# Mutating a minibinder against a ketosteroid isomerase-related protein

The target, a ketosteroid isomerase-related protein from Pseudomonadota: MTDKLKPRQAMQKLADDISAGRWQDLHMIYSEDTEVRHPQARDQSALLNGRDGLKAHFERFFSTGVSLKATPIHFHDTTDPEVVIGQFTYHGRNGFGMDRFDLEACFIWRVRDGLVIDTTDFLSQPLAPRN

The starting binder, 67 residues long: MSAAIRRLLRFERDLEDGEDLSEEEIRRAMIDIFSDLREDPDASAFDLFYVEAVGAEALRAARRRRR

Modelled complex:
């Protein structure tokens, strides 16, 4: 019997895999017809469709060598058991240099039958690292 | 459009026009653009991702030019 990811577990897996540099198969946590929204984006990243869309997205950014390491996620359950909100920080490092930055994250995820079926992901501007 | 992205686009154009920068020169330019990005109140995380992509491609191209 295959364990199905619950909403918190799915978001934790994303954060863990990104932090470990395990991005190559990360698209597999999403449903085939998933819909990922980045409302702050002004290009095609604003809306990613499907598992293939997520694969291309992760490859485009993580093959650059950029490093993101997530802090522990502060989870907020909702009245819908499929939906979770997670808040955390990515501690980042450029792929082209040695500079560091932080991104504050607030992700709203719907997970059904162990797969991420849609998200609305907010990220801050790049910030100076905190202590 | 942020000032950092404007500077990035100018950098891309210079490379397309045949400017032959070393890896170190590319890294310096990218670090300067990133510094501008971090100071820009109109910047977003997606501007950062664009800067990362441009920097990676510029470095790959420079590595192909090395003997």
């Amino acid at each position: 019997m295959t364990d199905k990811l619950k909403p918190r577990q799915a978001m934790q897996k994303l954060a863990d895999d990104i932090s470990a540099g395990r991005w190559q198969d990360l698209h597999m946590i999403y449903s085939e017809d998933t819909e990922v929204r980045h409302p702050q984006a002004r290009d095609q990243s604003a809306l990613l469709n499907g598992r293939d869309g997520l694969k291309a997205h992760f490859e485009r950014f993580f093959s650059t060598g950029v490093s993101l390491k997530a802090t522990p996620i502060h989870f907020h359950d909702t009245t819908d058991p499929e939906v979770v909100i997670g808040q955390f920080t990515y501690h980042g490092r450029n792929g082209f240099g040695m500079d560091r930055f932080d991104l504050e994250a607030c992700f709203i995820w719907r997970v059904r039958d162990g797969l991420v079926i849609d998200t609305t992901d907010f990220l801050s501007q790049p910030l100076a690292p905190r202590n | 459009m942020s000032a950092a992205i404007r500077r990035l686009l100018r950098f891309e154009r210079d490379l397309e026009d045949g400017e032959d920068l070393s890896e170190e020169e590319i890294r310096r330019a990218m670090i300067d653009i990133f510094s501008d990005l971090r100071e820009d109140p109109d910047a977003s995380a997606f501007d950062l991702f664009y800067v990362e992509a441009v920097g990676a491609e510029a470095l790959r191209a420079a590595r192909r030019r090395r003997r």

The binder meets the target mainly through its second and third helices and the loop between them. The site includes the target's hydrophobic F61, F96, F101, L103, L123 and P126, along with polar residues such as H38, Q40, T64 and N94. All structures and outcomes here are computer predictions, untested by experiment.

Each step mutates the reference, meaning the best design so far, initially the starting binder. Mutated residues always belong to the binder, and the partners they touch belong to the target.

## Step 1: A53Q and L59M

On helix 3, A53 grazes the target's T64 and L59 lies against F96. Changing both is predicted to be harmless, but brings no gain, so the reference stays. Q53 reaches T64 more fully, while M59 and the binder's V51 and E52 loosen from F96. These shifts may cancel.

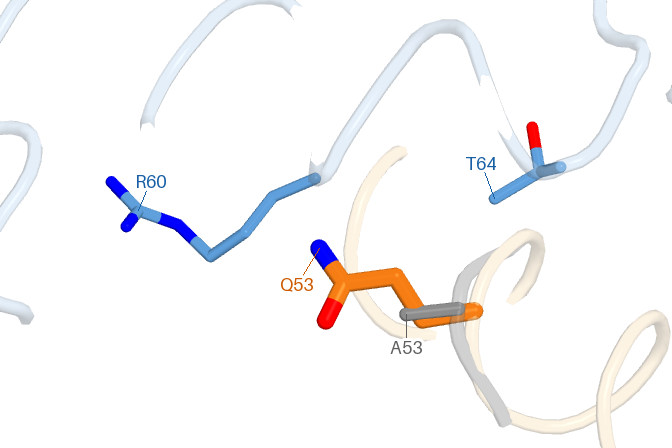
A53Q near target R60 and T64, with the old side chain in gray, the new one in orange and target residues in blue. The close-ups each come from a single predicted structure, whose polar contacts are dashed; some don't hold up in repeat predictions, and the text doesn't count them.

## Step 2: L48P and Y50W

L48 rests on the target's F101, L103 and P126, while Y50 only brushes F61. The double mutant comes out behind in the prediction and is dropped. It cannot be placed reliably on the target. Proline is the likelier culprit, since it disrupts helices and removes leucine's reach.

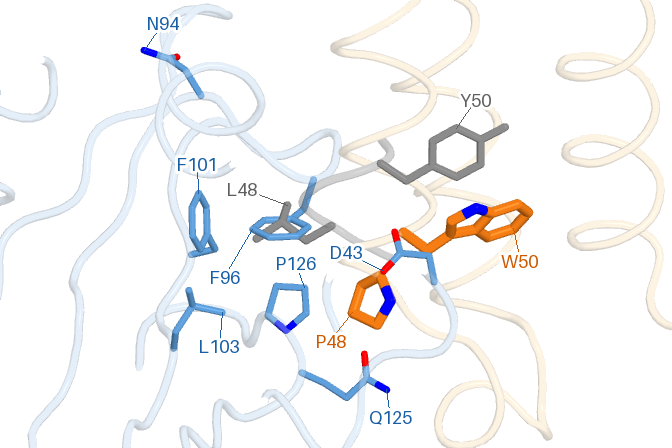
L48P and Y50W, with target D43, F101, L103 and P126.

## Step 3: F34Y, D40N and F46S

F34 on helix 2 contacts the target's N94, F96, D99 and F101. The backbone of D40 hydrogen bonds to Q125, and F46 on helix 3 sits against H38, Q40 and A41. This set is predicted to be very damaging, and no dependable complex emerges. Replacing the ring at 46 with a small polar serine is a plausible cause.

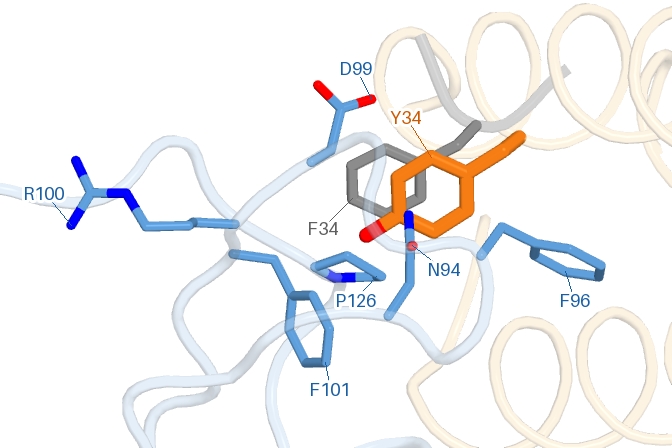
F34Y, with target N94, F96, D99 and F101.

## Step 4: I31K, E52F and A53F

I31 lightly touches the target's F96 and D99, and A53 skims T64. E52 lies among T64, V66, N94 and F96, hydrogen bonding to N94 and the G95 backbone. Predicted binding is improved, and all three mutations enter the reference.

K31 forms a salt bridge with D99. F52 gives up the hydrogen bonds but extends to F101, and F53 covers R60, F61 and T64. A ring probably suits the largely hydrophobic surroundings of 52 better than a carboxylate, which is costly to strip of water, though the credit cannot be divided.

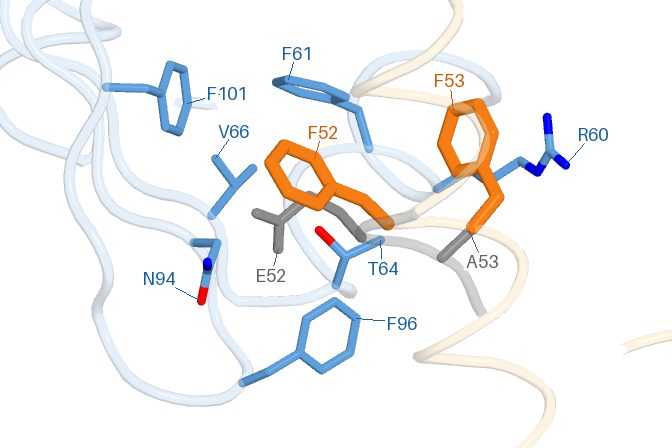
E52F and A53F, with target R60, F61, T64, V66, F96 and F101.

## Step 5: F34T and F53E

F34 now leans on the target's D99 and F101, and F53 on R60, F61 and T64. Losing both rings is predicted to be tolerated, and the reference stands. T34 finds M98 and the G97 backbone, while the binder's K31 loses its salt bridge. E53 pairs with R60 but approaches the like-charged D43. The new polar contacts may offset the lost packing.

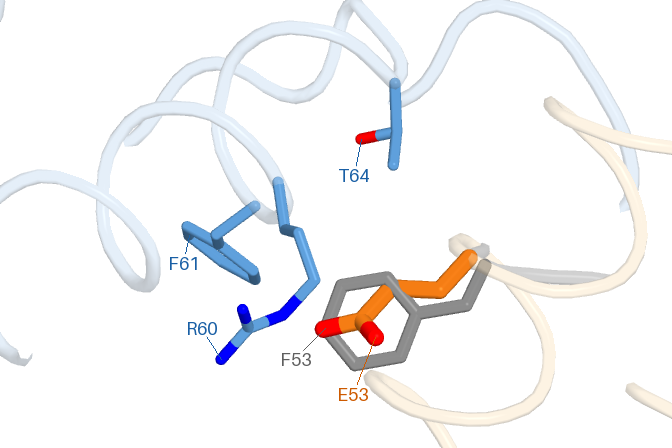
F53E, with target R60, F61 and T64.

## Step 6: R38E, A45S and F49V

R38 touches the target's P126 and hydrogen bonds to the R100 backbone. A45 and F49 both meet L103 and L123, with F49 also reaching F61. The variant is far inferior by the score, and its position on the target is uncertain. A reversed charge, a hydroxyl beside leucines and a shrunken hydrophobic side chain could each contribute.

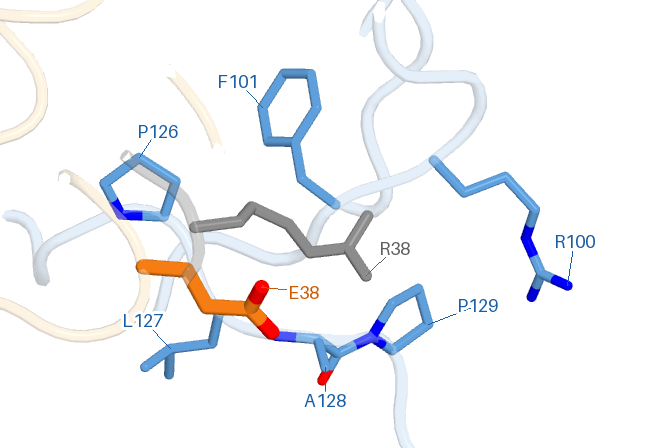
R38E, with target R100, F101 and P126.

## Step 7: S44T and A45G

S44, in the loop before helix 3, brushes the target's Q125 and P126, while A45 faces L103 and L123. The pair comes out ahead in the prediction and is carried forward.

T44 settles against Q40, and G45 makes a backbone-to-backbone hydrogen bond with S124. The binder's F46 also gains D121 and F122. Removing alanine's methyl group may let the start of the helix sit closer, although threonine could share the credit.

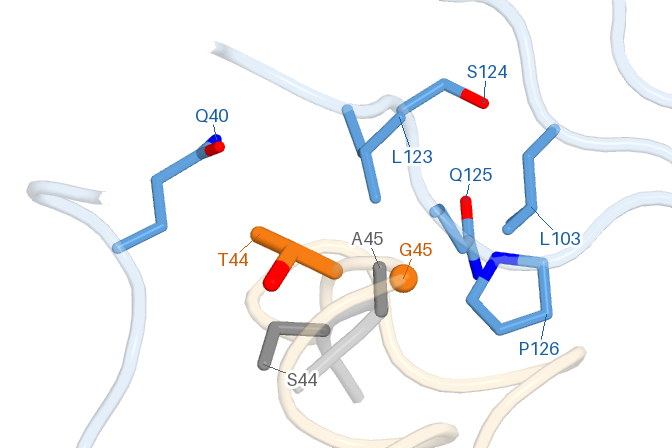
A45G and S44T, with target Q40, L103, L123 and S124.

## Step 8: R38H and F46L

R38 lies along the target's P126 and A128, with hydrogen bonds to R100 and Q125. F46 spans H38, Q40, A41 and D121 through L123. Predicted binding is sharply reduced, and the modelled complex is unreliable. Leucine is hydrophobic but may not fill the space of a flat ring, and histidine lacks arginine's reach.

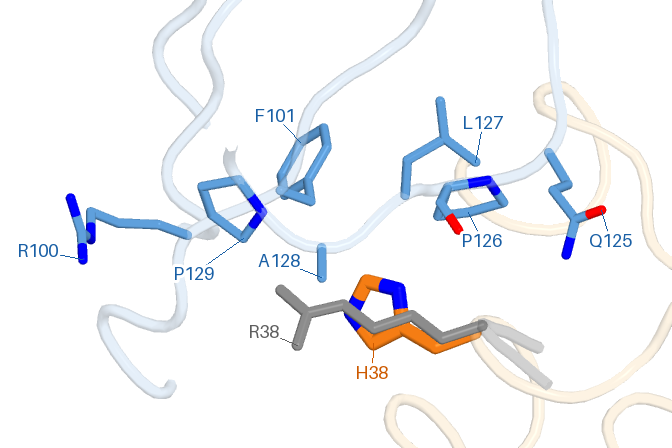
R38H, with target R100, Q125, P126 and A128.

## Step 9: R38Y, F49N and F52V

R38 again holds the target's R100 and Q125 to A128 region. F49 contacts F61, L103 and L123, and F52 stretches from T64 and V66 to N94, F96 and F101. The combination falls far behind in the prediction.

Y38 makes reasonable contacts, including F101, P126 and a hydrogen bond to N94. However, N49 retains only F61, V52 loses N94 and F101, and the binder's F34 also leaves F101. Thinner hydrophobic packing is the likely cost.

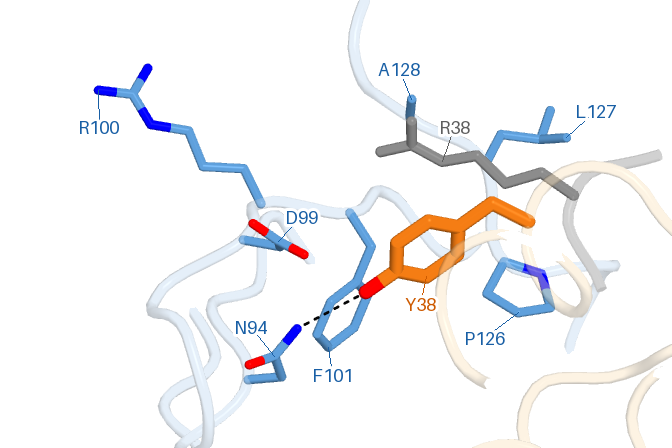
R38Y, with target N94, R100, F101 and P126.

## Step 10: R38F, F46Y and F49I

Before mutation, R38 bonds to the target's R100 backbone, F46 sits beside D121, and F49 bridges F61 and the two leucines. Predicted binding is essentially unchanged, so nothing is adopted.

F38 trades the R100 bond for F101 and L127. Y46 preserves the ring's contacts and hydrogen bonds to the D121 backbone. I49 keeps only F61, but the binder's L48 gains L103 and F52 gains F61, which may compensate.

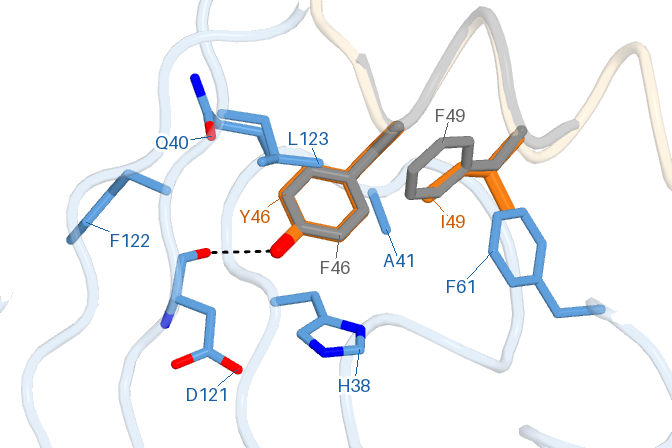
F46Y and F49I, with target H38, Q40, F61, D121 and L123.

## Step 11: F46Y, G55A and R60G

F46 contacts the target's H38 and D121 among others, whereas G55 and the binder's R60 merely skim F96 and S63, respectively. These changes are predicted to be harmless, and the reference is retained. Y46 repeats its bond to D121, A55 meets F96, and G60 has no lasting partner. The extra hydrogen bond may only repay the cost of removing water from the hydroxyl.

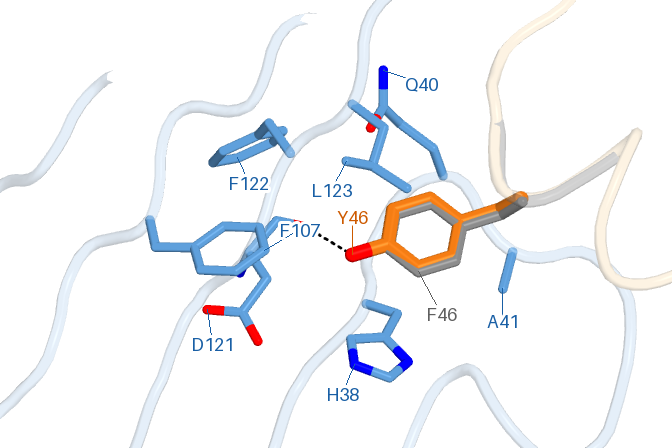
F46Y, with target H38, Q40, A41 and D121.

## Step 12: R38M and Y50L

R38 bonds to the target's R100 and Q125 and touches P126 and A128, while Y50 lies against D43. This design is superior by the score and becomes the reference.

M38 drops the hydrogen bonds and nestles against F101, P126 and L127. L50 still touches D43, and the binder's F34 regains F96, although F46 loses D121 and L59 loses F96. A flexible, uncharged side chain plausibly suits the hydrophobic surface around 38, but L50 may also help.

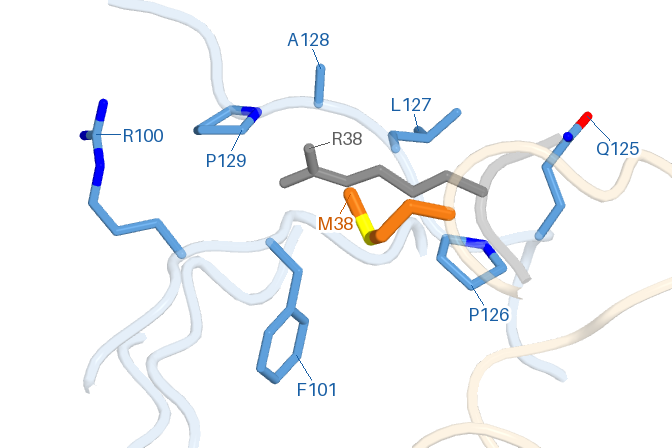
R38M, with target F101, P126 and L127.

## Step 13: F34Y, A43V and F53K

F34 contacts the target's F96, D99 and F101, the loop residue A43 grazes S124 through P126, and F53 covers R60 and F61. The set is predicted to be tolerated, without displacing the reference.

Y34 keeps only D99, and V43 meets P126. K53 pairs with D43 but sits near the like-charged R60, mirroring E53, while the binder's E57 pairs with that arginine. Lying between opposite charges may explain why neither charge at 53 brings a clear gain.

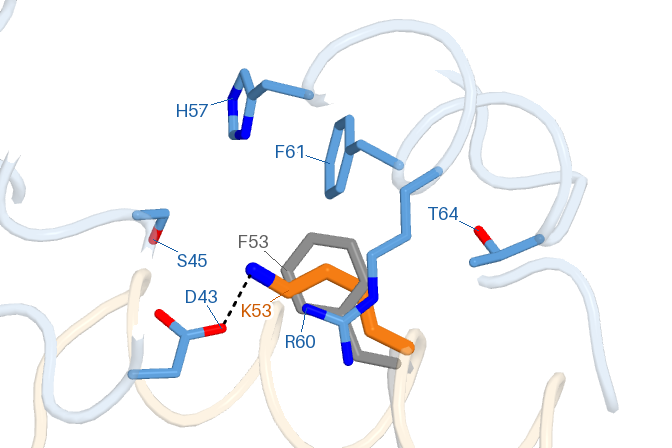
F53K, with target D43, R60 and F61.

## Step 14: I5L, M30R and F52I

I5 on helix 1 touches the target's R42. M30 and F52 share F96, and F52 also reaches T64, V66, N94 and F101. The prediction is that these mutations are very harmful. L5 and R30 keep their partners, but I52 loses both F96 and F101. That points to position 52, though a charge beside F96 may add to the cost.

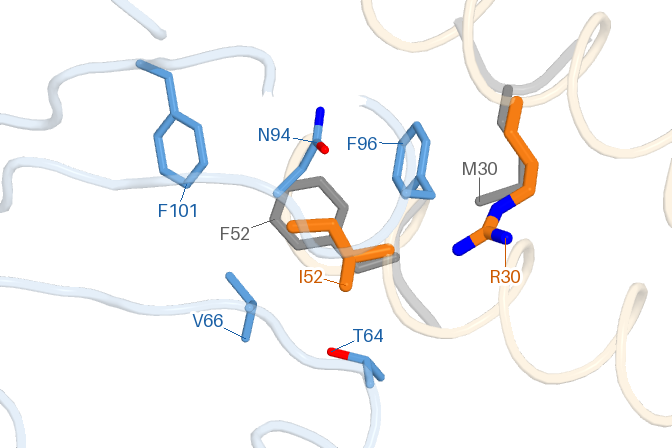
F52I and M30R, with target T64, V66, F96 and F101.

## Step 15: R27S, F49L and F52R

R27 has only a glancing contact with the target's F96, while F49 and F52 cover the hydrophobic surfaces around F61 and F101. Predicted binding is greatly reduced.

S27 has no stable partner, and L49 loses L103 and L123. R52 hydrogen bonds to the T64 and N94 backbones but abandons V66 and F101. The new bonds apparently cannot replace the lost packing.

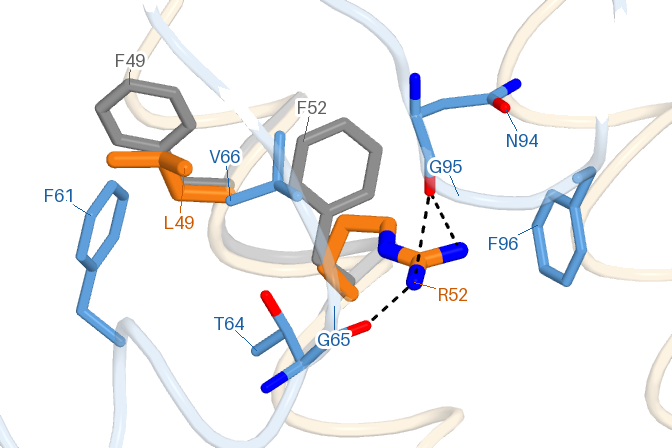
F52R and F49L, with target F61, T64, V66, N94 and F96.

## Step 16: T44D, F46N and V51I

T44 touches the target's Q40, V51 touches F96, and F46 spans H38, Q40, A41, F122 and L123. The result is much inferior by the score. D44 gains a salt bridge to R42, but N46 keeps only Q40 and A41, and I51 loses steady contact. As in steps 3 and 8, losing the ring at 46 is a likely cause.

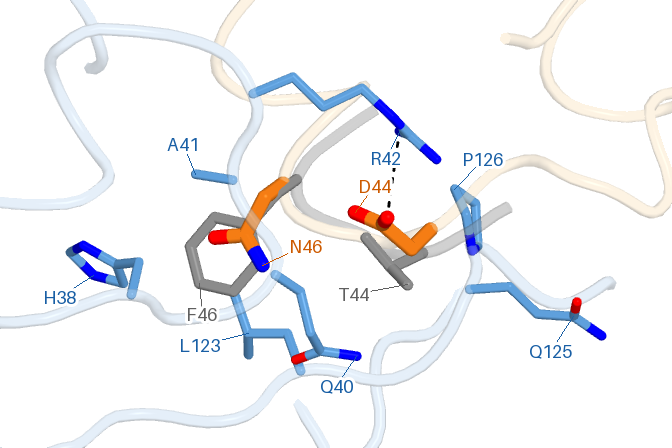
F46N and T44D, with target H38, Q40, A41, R42 and L123.

## Step 17: R27K, F46W and A56E

R27 skims the target's F96, F46 lies between H38 and L123, and A56 rests on T64. Predicted binding is about the same, and the reference holds. K27 has no persistent contact, and E56 stays on T64. W46 keeps most of the old partners, adds D121 and hydrogen bonds to Q40, suggesting room for a larger ring.

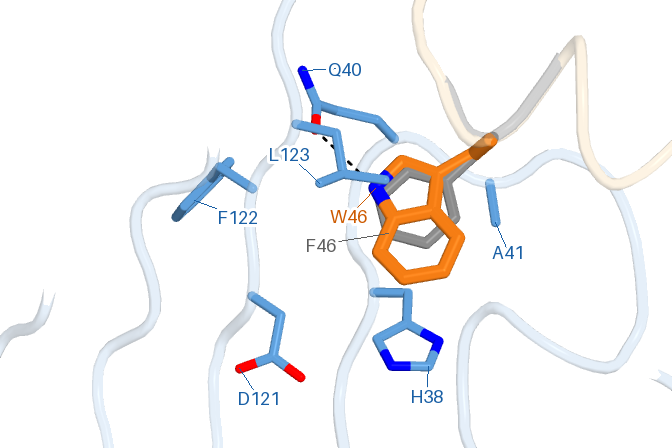
F46W, with target H38, Q40, A41, D121 and L123.

## The resulting design

The best design is the reference from step 12: MSAAIRRLLRFERDLEDGEDLSEEEIRRAMKDIFSDLMEDPDATGFDLFLVFFVGAEALRAARRRRR

It carries I31K, R38M, S44T, A45G, Y50L, E52F and A53F. It comes out far ahead of the starting binder in the prediction, with a confidently modelled interface.

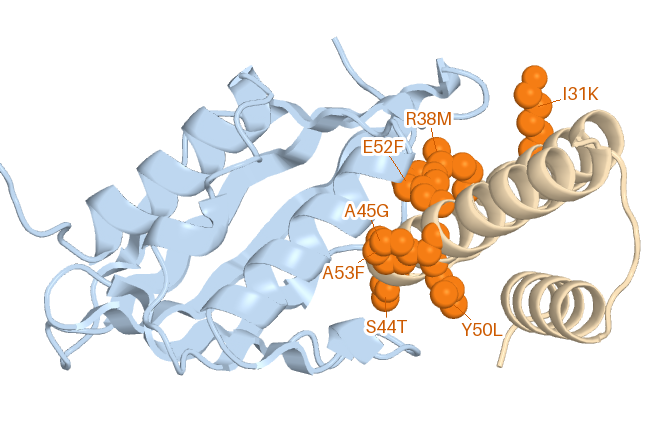
The final complex, with the target in pale blue, the binder in pale orange and the side chains that differ from the start as orange spheres.

## What this target wants

The predictions favor a hydrophobic face on helix 3, built around binder positions 46 and 52. Position 46 takes F, Y or W against the target's H38, Q40, A41 and L123. Position 52 does best with F, bridging T64 and V66 to F96 and F101. Every design with a non-aromatic residue at 46, or with V, I or R at 52, falls far behind, though always alongside other mutations.

In support, the predictions favor L48 against the target's F101 and P126, and F49 against F61, L103 and L123. Isoleucine at 49 is tolerated in one combination, while V, N and L appear only in much poorer designs. Methionine suits the hydrophobic surface at 38, and T44 with G45 accompanies a backbone bond to the target's S124. Positions 34 and 53 are more permissive.

The changes to avoid, by these predictions, are proline within helix 3 and trading broad aromatic packing at 46 or 52 for a hydrogen bond or salt bridge nearby.